# Fitting a helical minibinder to proteasome assembly chaperone 4

The surface covered by the binder was a largely nonpolar stretch of β-strands, bordered by loops, on proteasome assembly chaperone 4 from Thripinae. The binder, 66 residues long, laid two helices and an N-terminal loop across it.

Target sequence: MEIATIEYCEPKIFSHGFQLKACDQAFIIKTLKLEKGLFLWIGSTSQPVLEDLALSMGTPYGKDPLQTKLLGDVLNMTSMNLASRLSKKLDKPVYVSFNLDCDKMSLPVIEAGIVEELKKFPHLF

Starting binder: MKLNLDDLDDDNAALVLDWAARDAAEIVRAFRELDDEDGEEFKEALDELADMLDEAIDEYYRRRRH

This is the structural model for those sequences.
């Protein structure tokens, strides 16, 4: 079975990649625009791992979003907090995989950079 | 490593597993279609994630049934 190139042409780019600098460190951010959500991977090119995954999404049960760490150390709240803020901003489920050991002061810079990229290319999010 | 579902109540766990059946497959497919130079290790990591999701879904329903 093969997927004909017809569908390949129209949505060939489901991903977007960009780089940010925070606290003298460069970060790679890769995004996947999903049919009903967004997936973000944040890490470095030297160690492209996926060992952390958080999800934030709305639920039919209340006003508060569901926030959970699906993979990784539950004591590290970074990916869950970022997923929650982006999910509220985009009004859709957001998955965040955060694979860096970075200073907590870098996190606002990383989030601001993601928001700026969202403003530049909103159709990629 | 395995999914952390123990912290969720039953209604929220069901939502996560419904997500897992749909969005995770889409994530894996999209990454496999990437023409990305550093994507090979990502594709392997995503295949492992898909396996962990399948295992977690099976374990969740098995425990609920006793």
């Amino acid at each position: 079975m093969e997927i004909a190139t017809i569908e390949y042409c129209e949505p060939k780019i489901f991903s977007h990649g960009f780089q940010l600098k925070a606290c003298d460190q460069a970060f790679i951010i890769k995004t996947l625009k999903l049919e009903k959500g967004l997936f973000l991977w944040i890490g470095s090119t030297s160690q492209p791992v996926l060992e952390d995954l958080a999800l934030s999404m709305g639920t039919p049960y209340g006003k508060d979003p569901l926030q959970t760490k699906l993979l990784g150390d539950v004591l590290n709240m970074t990916s869950m907090n970022l997923a929650s803020r982006l999910s509220k901003k985009l009004d859709k489920p957001v998955y965040v995989s955060f694979n860096l050991d970075c200073d907590k002061m870098s996190l606002p810079v990383i989030e601001a950079g993601i928001v700026e990229e969202l403003k530049k290319f909103p159709h990629l999010f | 490593m395995k999914l952390n579902l123990d912290d969720l109540d039953d209604d929220n766990a069901a939502l996560v597993l419904d997500w897992a059946a749909r969005d995770a497959a889409e994530i894996v497919r999209a990454f496999r279609e990437l023409d990305d130079e550093d994507g090979e290790e990502f594709k392997e990591a995503l295949d492992e994630l898909a396996d962990m999701l399948d295992e977690a879904i099976d374990e969740y329903y098995r425990r609920r049934r006793h």

Every structure and every effect on binding described here came from computation, not experiment. Each design was made from, and compared with, the best one so far, called the template.

## The N-terminal loop and the helical faces

The first design combined N4Y, E33K, L34H and F42L, and was predicted to come out behind the template. In the starting binder, Asn4 hydrogen-bonded to the target backbone at Lys69, Leu70 and Gly72. Binder Leu34 touched target Ser15, Phe42 lay against target Lys30 and Trp41, and Glu33 had no regular partner. The variant could not be placed reliably on the target, and no single mutation could be blamed.

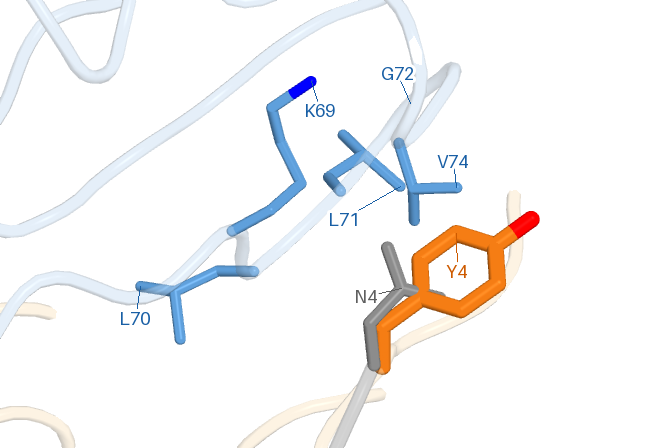
N4Y is shown near target Lys69, Leu70, Leu71 and Gly72, with the old side chain gray, the new one orange and target residues blue. In every panel, a dashed line is a polar contact in that particular model; the text counts only contacts that most of the models share.

L53M, in helix 2, likely left complex formation unaffected. Neither leucine nor methionine kept in contact with the target from there. Elsewhere, binder Asn4 lost its hydrogen bonds to target Lys69 and Gly72 at no evident cost.

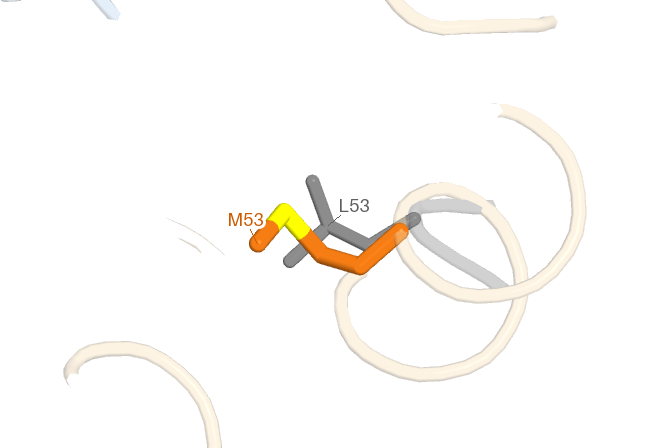
L53M is shown, with no target residue near enough to draw.

The predicted effect of F42H, also in helix 2, was unfavorable for binding. The phenyl ring had rested on target Lys30 and Trp41, whereas the histidine variant gave no dependable model of the complex. A smaller, more polar ring was probably a poor partner for an indole and the hydrocarbon stem of a lysine.

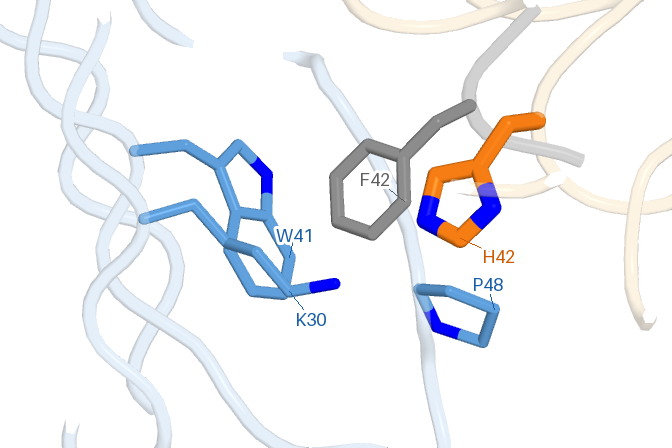
F42H is shown with target Lys30, Trp41 and Pro48.

After the neighboring mutation E41Q, predicted binding was essentially unchanged. Glutamine lay against target Pro48 just as glutamate had, suggesting that this contact did not need the charge.

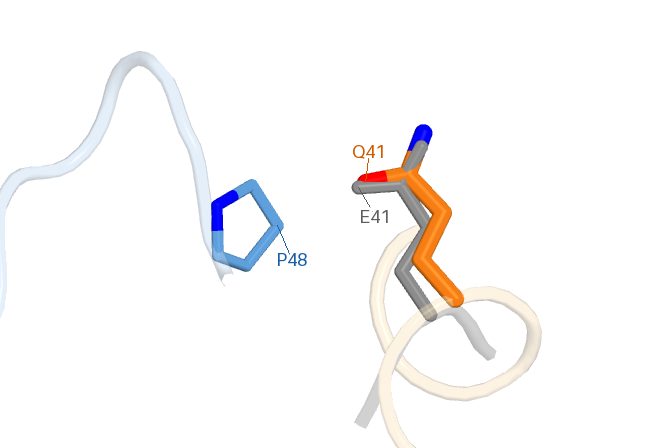
E41Q is shown beside target Pro48.

The I27L variant, altered in helix 1, was modelled to be about as good a binder as the template. Leucine retained isoleucine's contacts with target Leu34 and Phe39 and also reached target Leu32, while binder Asn4 lost hydrogen bonds. Either isomer appeared to suit this nonpolar patch.

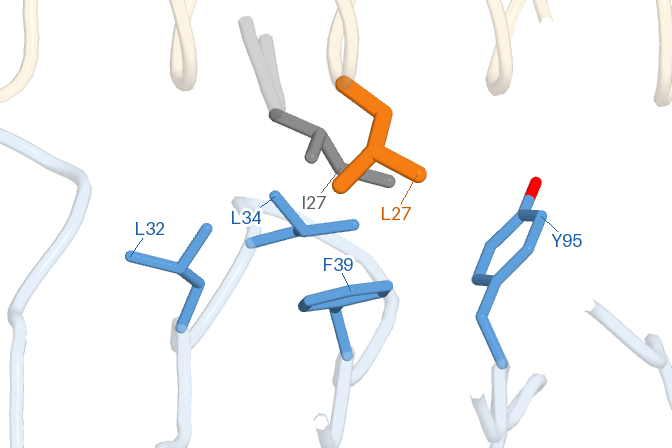
I27L is shown with target Leu32, Leu34, Phe39 and Tyr95.

For F42W, no appreciable effect on affinity was expected. Tryptophan preserved the packing on target Lys30 and Trp41 and extended to Pro48, although binder Leu34 left target Ser15. The site evidently accepted a larger aromatic ring better than it had histidine.

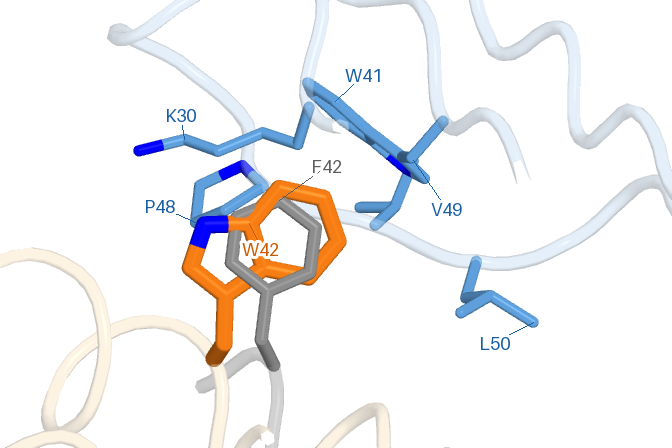
F42W is shown with target Lys30, Trp41, Pro48 and Leu50.

A design carrying L3T in the N-terminal loop was predicted to fall behind the template. Leu3 had nestled against target Leu70 and Leu71; with threonine, the binder's position became uncertain. A short, polar side chain probably could not reproduce the fit of leucine against leucine.

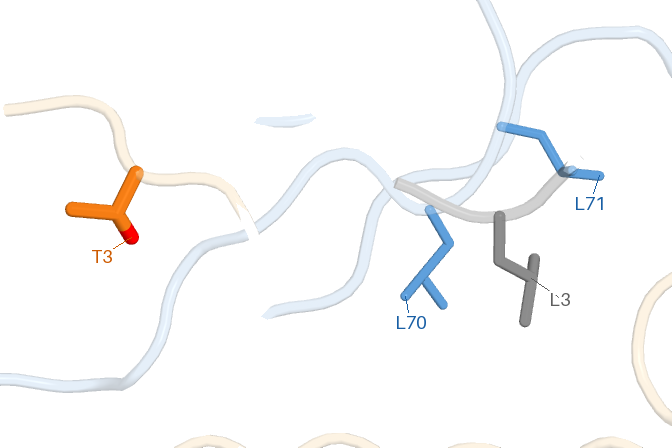
L3T is shown near target Leu70 and Leu71, with the variant laid onto the earlier design's pose.

D23E, in helix 1, likely disfavored complex formation. Aspartate had hydrogen-bonded to target Tyr95 and touched target Leu34, but the glutamate variant yielded no reliable pose. Since the charge was the same, the extra methylene may have pushed the carboxylate out of position. The starting design remained the template.

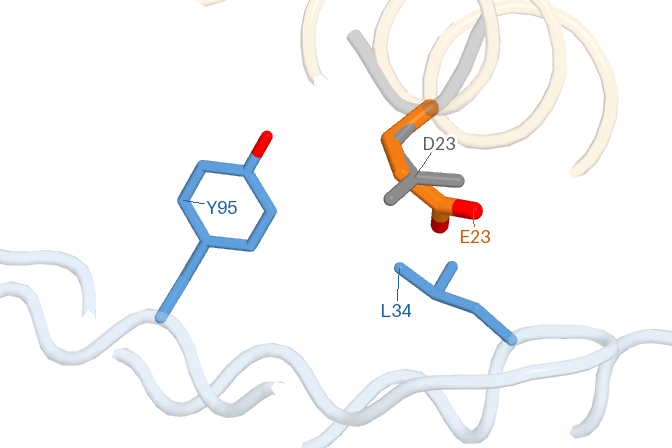
D23E is shown with target Leu34 and Tyr95.

## The helices over the target's strands

The computed effect of A45I, in helix 2, was favorable for binding, and this design became the template. Alanine had only grazed target Leu50, whereas isoleucine packed against target Phe39, Trp41 and Pro48. Binder Phe42, Leu46 and Glu48 also gained contacts, with target Phe39, Leu32 and Leu50 respectively. Filling a hydrophobic gap apparently outweighed the loss of Asn4 hydrogen bonds and of a salt bridge from binder Asp38 to target Lys30.

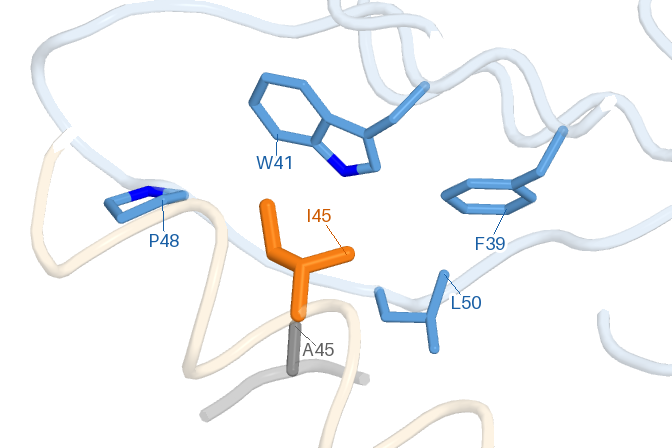
A45I is shown with target Phe39, Trp41, Pro48 and Leu50, with the old binder laid onto the new pose.

After W19L, in helix 1, predicted binding improved, and the mutation was carried forward. Tryptophan had touched target Lys36, Met57 and Pro93. Leucine kept the latter two and exchanged the lysine for target Leu55. A compact aliphatic group probably sat better among these nonpolar residues, even though binder Arg22 now approached the like-charged target Lys36.

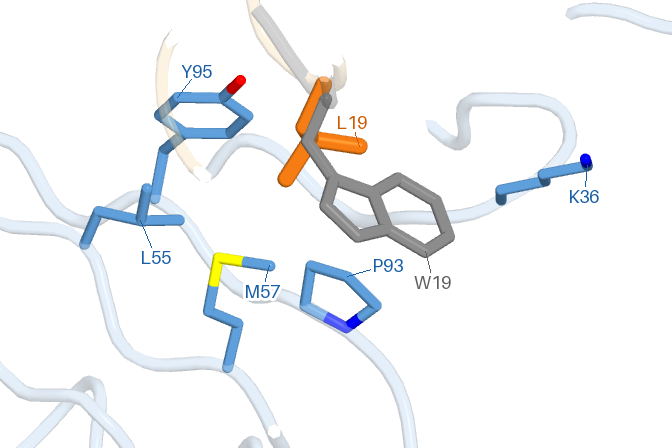
W19L is shown with target Lys36, Leu55, Met57 and Pro93.

The F31A variant, also changed in helix 1, was predicted to be a far better binder than the template, which it replaced. Phe31 had touched target Leu32 in the starting design but by now had no consistent contact, and alanine had none either. Elsewhere, contacts with target Ile13 and Ser15 were lost. The contacts did not explain the gain; removing the ring may have let the binder's helices settle differently.

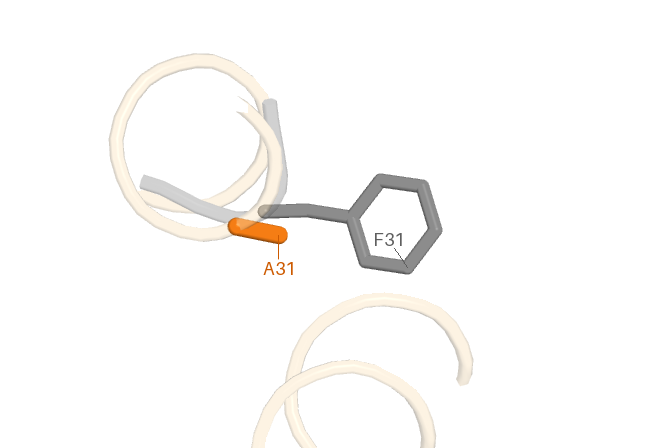
F31A is shown, with no target residue within drawing range.

The next design joined M1V, E41L, I45M and L49W, and the expected effect on affinity was strongly detrimental. Valine only brushed target Leu71, on which Met1 had packed, while Leu41 kept the contact with target Pro48. Met45 shifted from target Phe39 toward Val49 and Leu50. Trp49 retained target Leu53 but lost Phe39 and Leu50, and binder Phe42 withdrew from target Thr31, Leu32 and Phe39. Disrupted packing around Phe39 was a plausible cause, uncompensated by the restored salt bridge between binder Asp38 and target Lys30, but the mutations could not be judged separately.

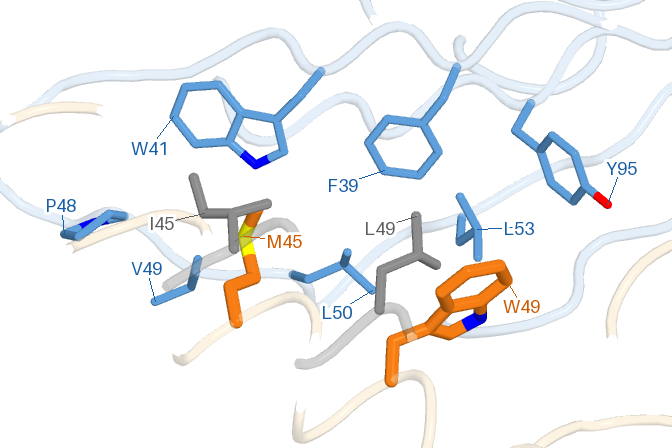
I45M and L49W are shown with target Phe39, Trp41, Pro48, Leu50 and Leu53.

## The rim of the interface and its adjoining contacts

A design with N12E, in helix 1, was predicted to come out level with the template and was not adopted. Glutamate leaned on target Leu66 as asparagine had, and that nonpolar neighbor offered the new charge nothing to pair with.

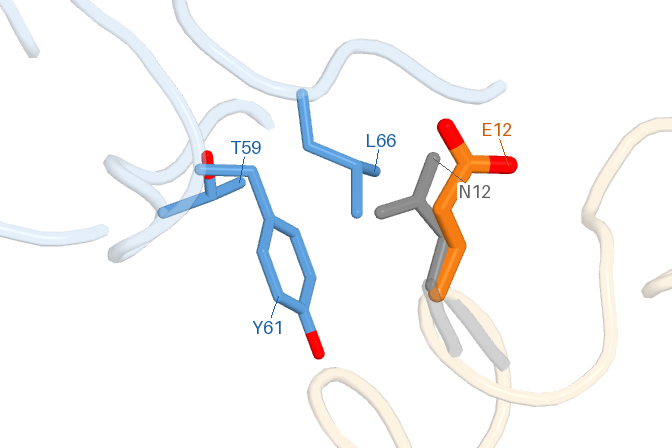
N12E is shown with target Thr59, Tyr61 and Leu66.

Together, M1R, N12E, F42W and M52L likely favored complex formation, and all four entered the template. Arg1 kept methionine's packing on target Leu71 and added a hydrogen bond to the backbone of target Leu50. Glu12 stayed on target Leu66. Trp42 gave up target Leu32, retained Lys30, Thr31 and Phe39, and gained Trp41 and a hydrogen bond to Ser15. Leu52 only skimmed target Leu50 and Leu71, where methionine had packed. The new hydrogen bonds may have helped, but no mutation could take the credit: N12E alone had been neutral, as had F42W on an earlier template.

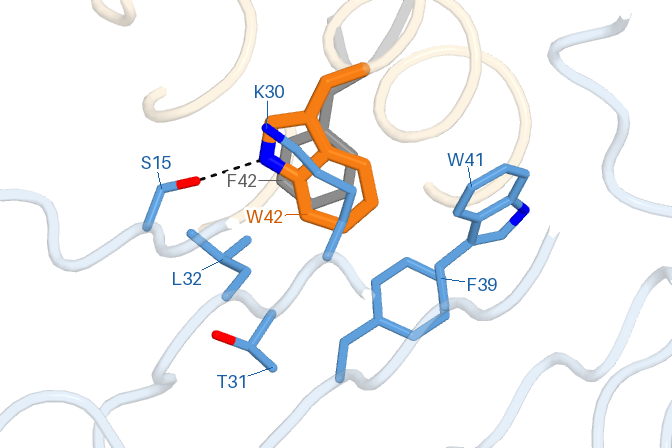
F42W is shown with target Ser15, Lys30, Thr31, Phe39 and Trp41.

For the combination of L15G, W42S, E48W and L49Y, the computed effect was strongly unfavorable for binding. Binder Leu15 had covered target Thr59, Pro60 and Tyr61, and Trp42 the patch around target Trp41. Glu48 had touched target Leu50, and Leu49 had fitted among target Phe39, Leu50 and Leu53. No trustworthy pose remained. The design removed large side chains, crowded in aromatic ones and put glycine in a helix, any of which could have contributed.

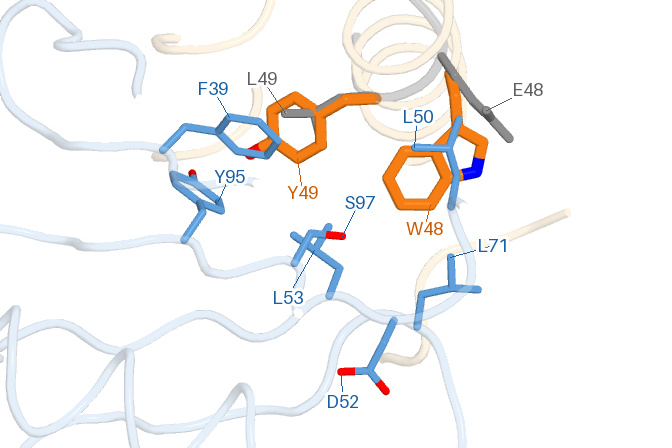
L49Y and E48W are shown with target Phe39, Leu50, Leu53 and Leu71.

After G39D, in helix 2, predicted binding was about the same, and the template was kept. Glycine had made no lasting contact, while aspartate formed a salt bridge with target Lys30. Binder Arg29 and Leu34, however, lost their packing on target Pro11, Ile13 and Ser15, which may have offset the ion pair.

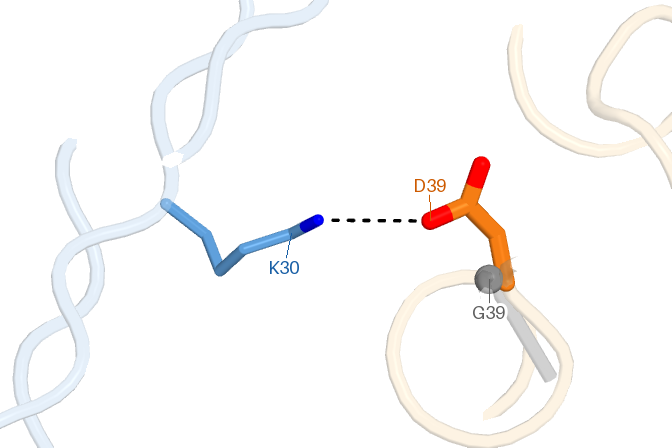
G39D is shown with target Lys30.

The L3M variant was modelled as a worse binder than the template. Methionine still touched target Leu70, but binder Arg1 lost both its hydrogen bond to target Leu50 and its packing on target Leu71. As with threonine, the result suggested that leucine's particular shape helped seat the N-terminal loop.

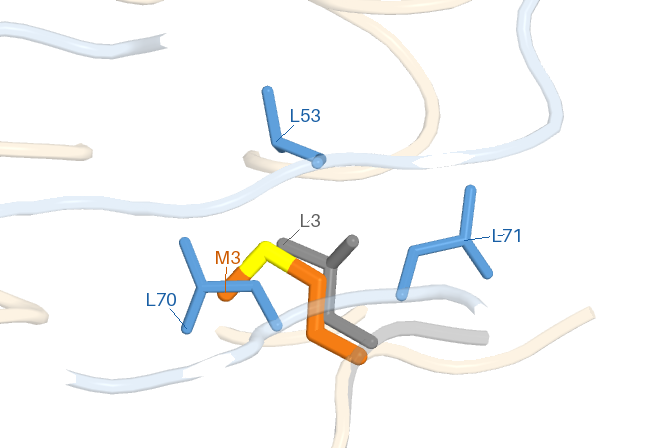
L3M is shown with target Leu53, Leu70 and Leu71.

## The complete interface

The best design carried M1R, N12E, W19L, F31A, F42W, A45I and M52L. Its interface was modelled with confidence, and it was predicted to bind far better than the starting design.

Final binder: RKLNLDDLDDDEAALVLDLAARDAAEIVRAARELDDEDGEEWKEILDELADLLDEAIDEYYRRRRH

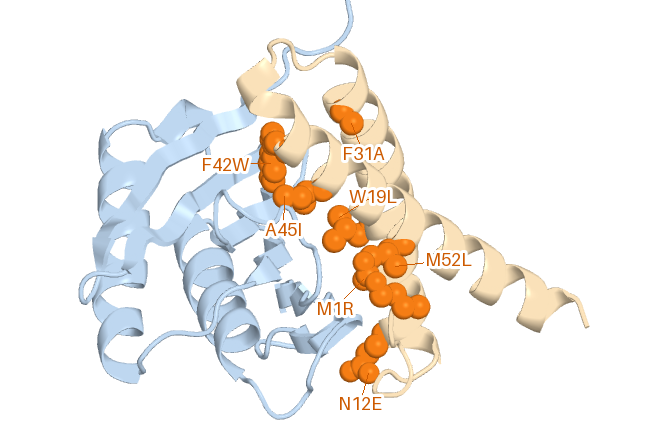
The final complex is shown with the target pale blue, the binder pale orange and the side chains that differ from the start as orange spheres.

The predictions favored well-fitted hydrophobic side chains over the target's strands. On binder helix 2, these were a large aromatic at 42, isoleucine at 45 and leucines at 46 and 49, gathered around target Phe39. On helix 1, they favored leucine over tryptophan at 19 and alanine over phenylalanine at 31, with Leu15 and Val16 covering target Tyr61 and Leu66. Binder Asp23 supplied a short hydrogen-bonding partner for target Tyr95, and Leu3 held the N-terminal loop against target Leu70.

The models disfavored histidine at binder position 42, glutamate at 23, and threonine or methionine at 3. Bulky aromatics at 49 appeared only in combinations that fared badly, so they were suspect without being individually implicated. Changes of charge at binder positions 12, 39 and 41 made little predicted difference, even when they created a salt bridge.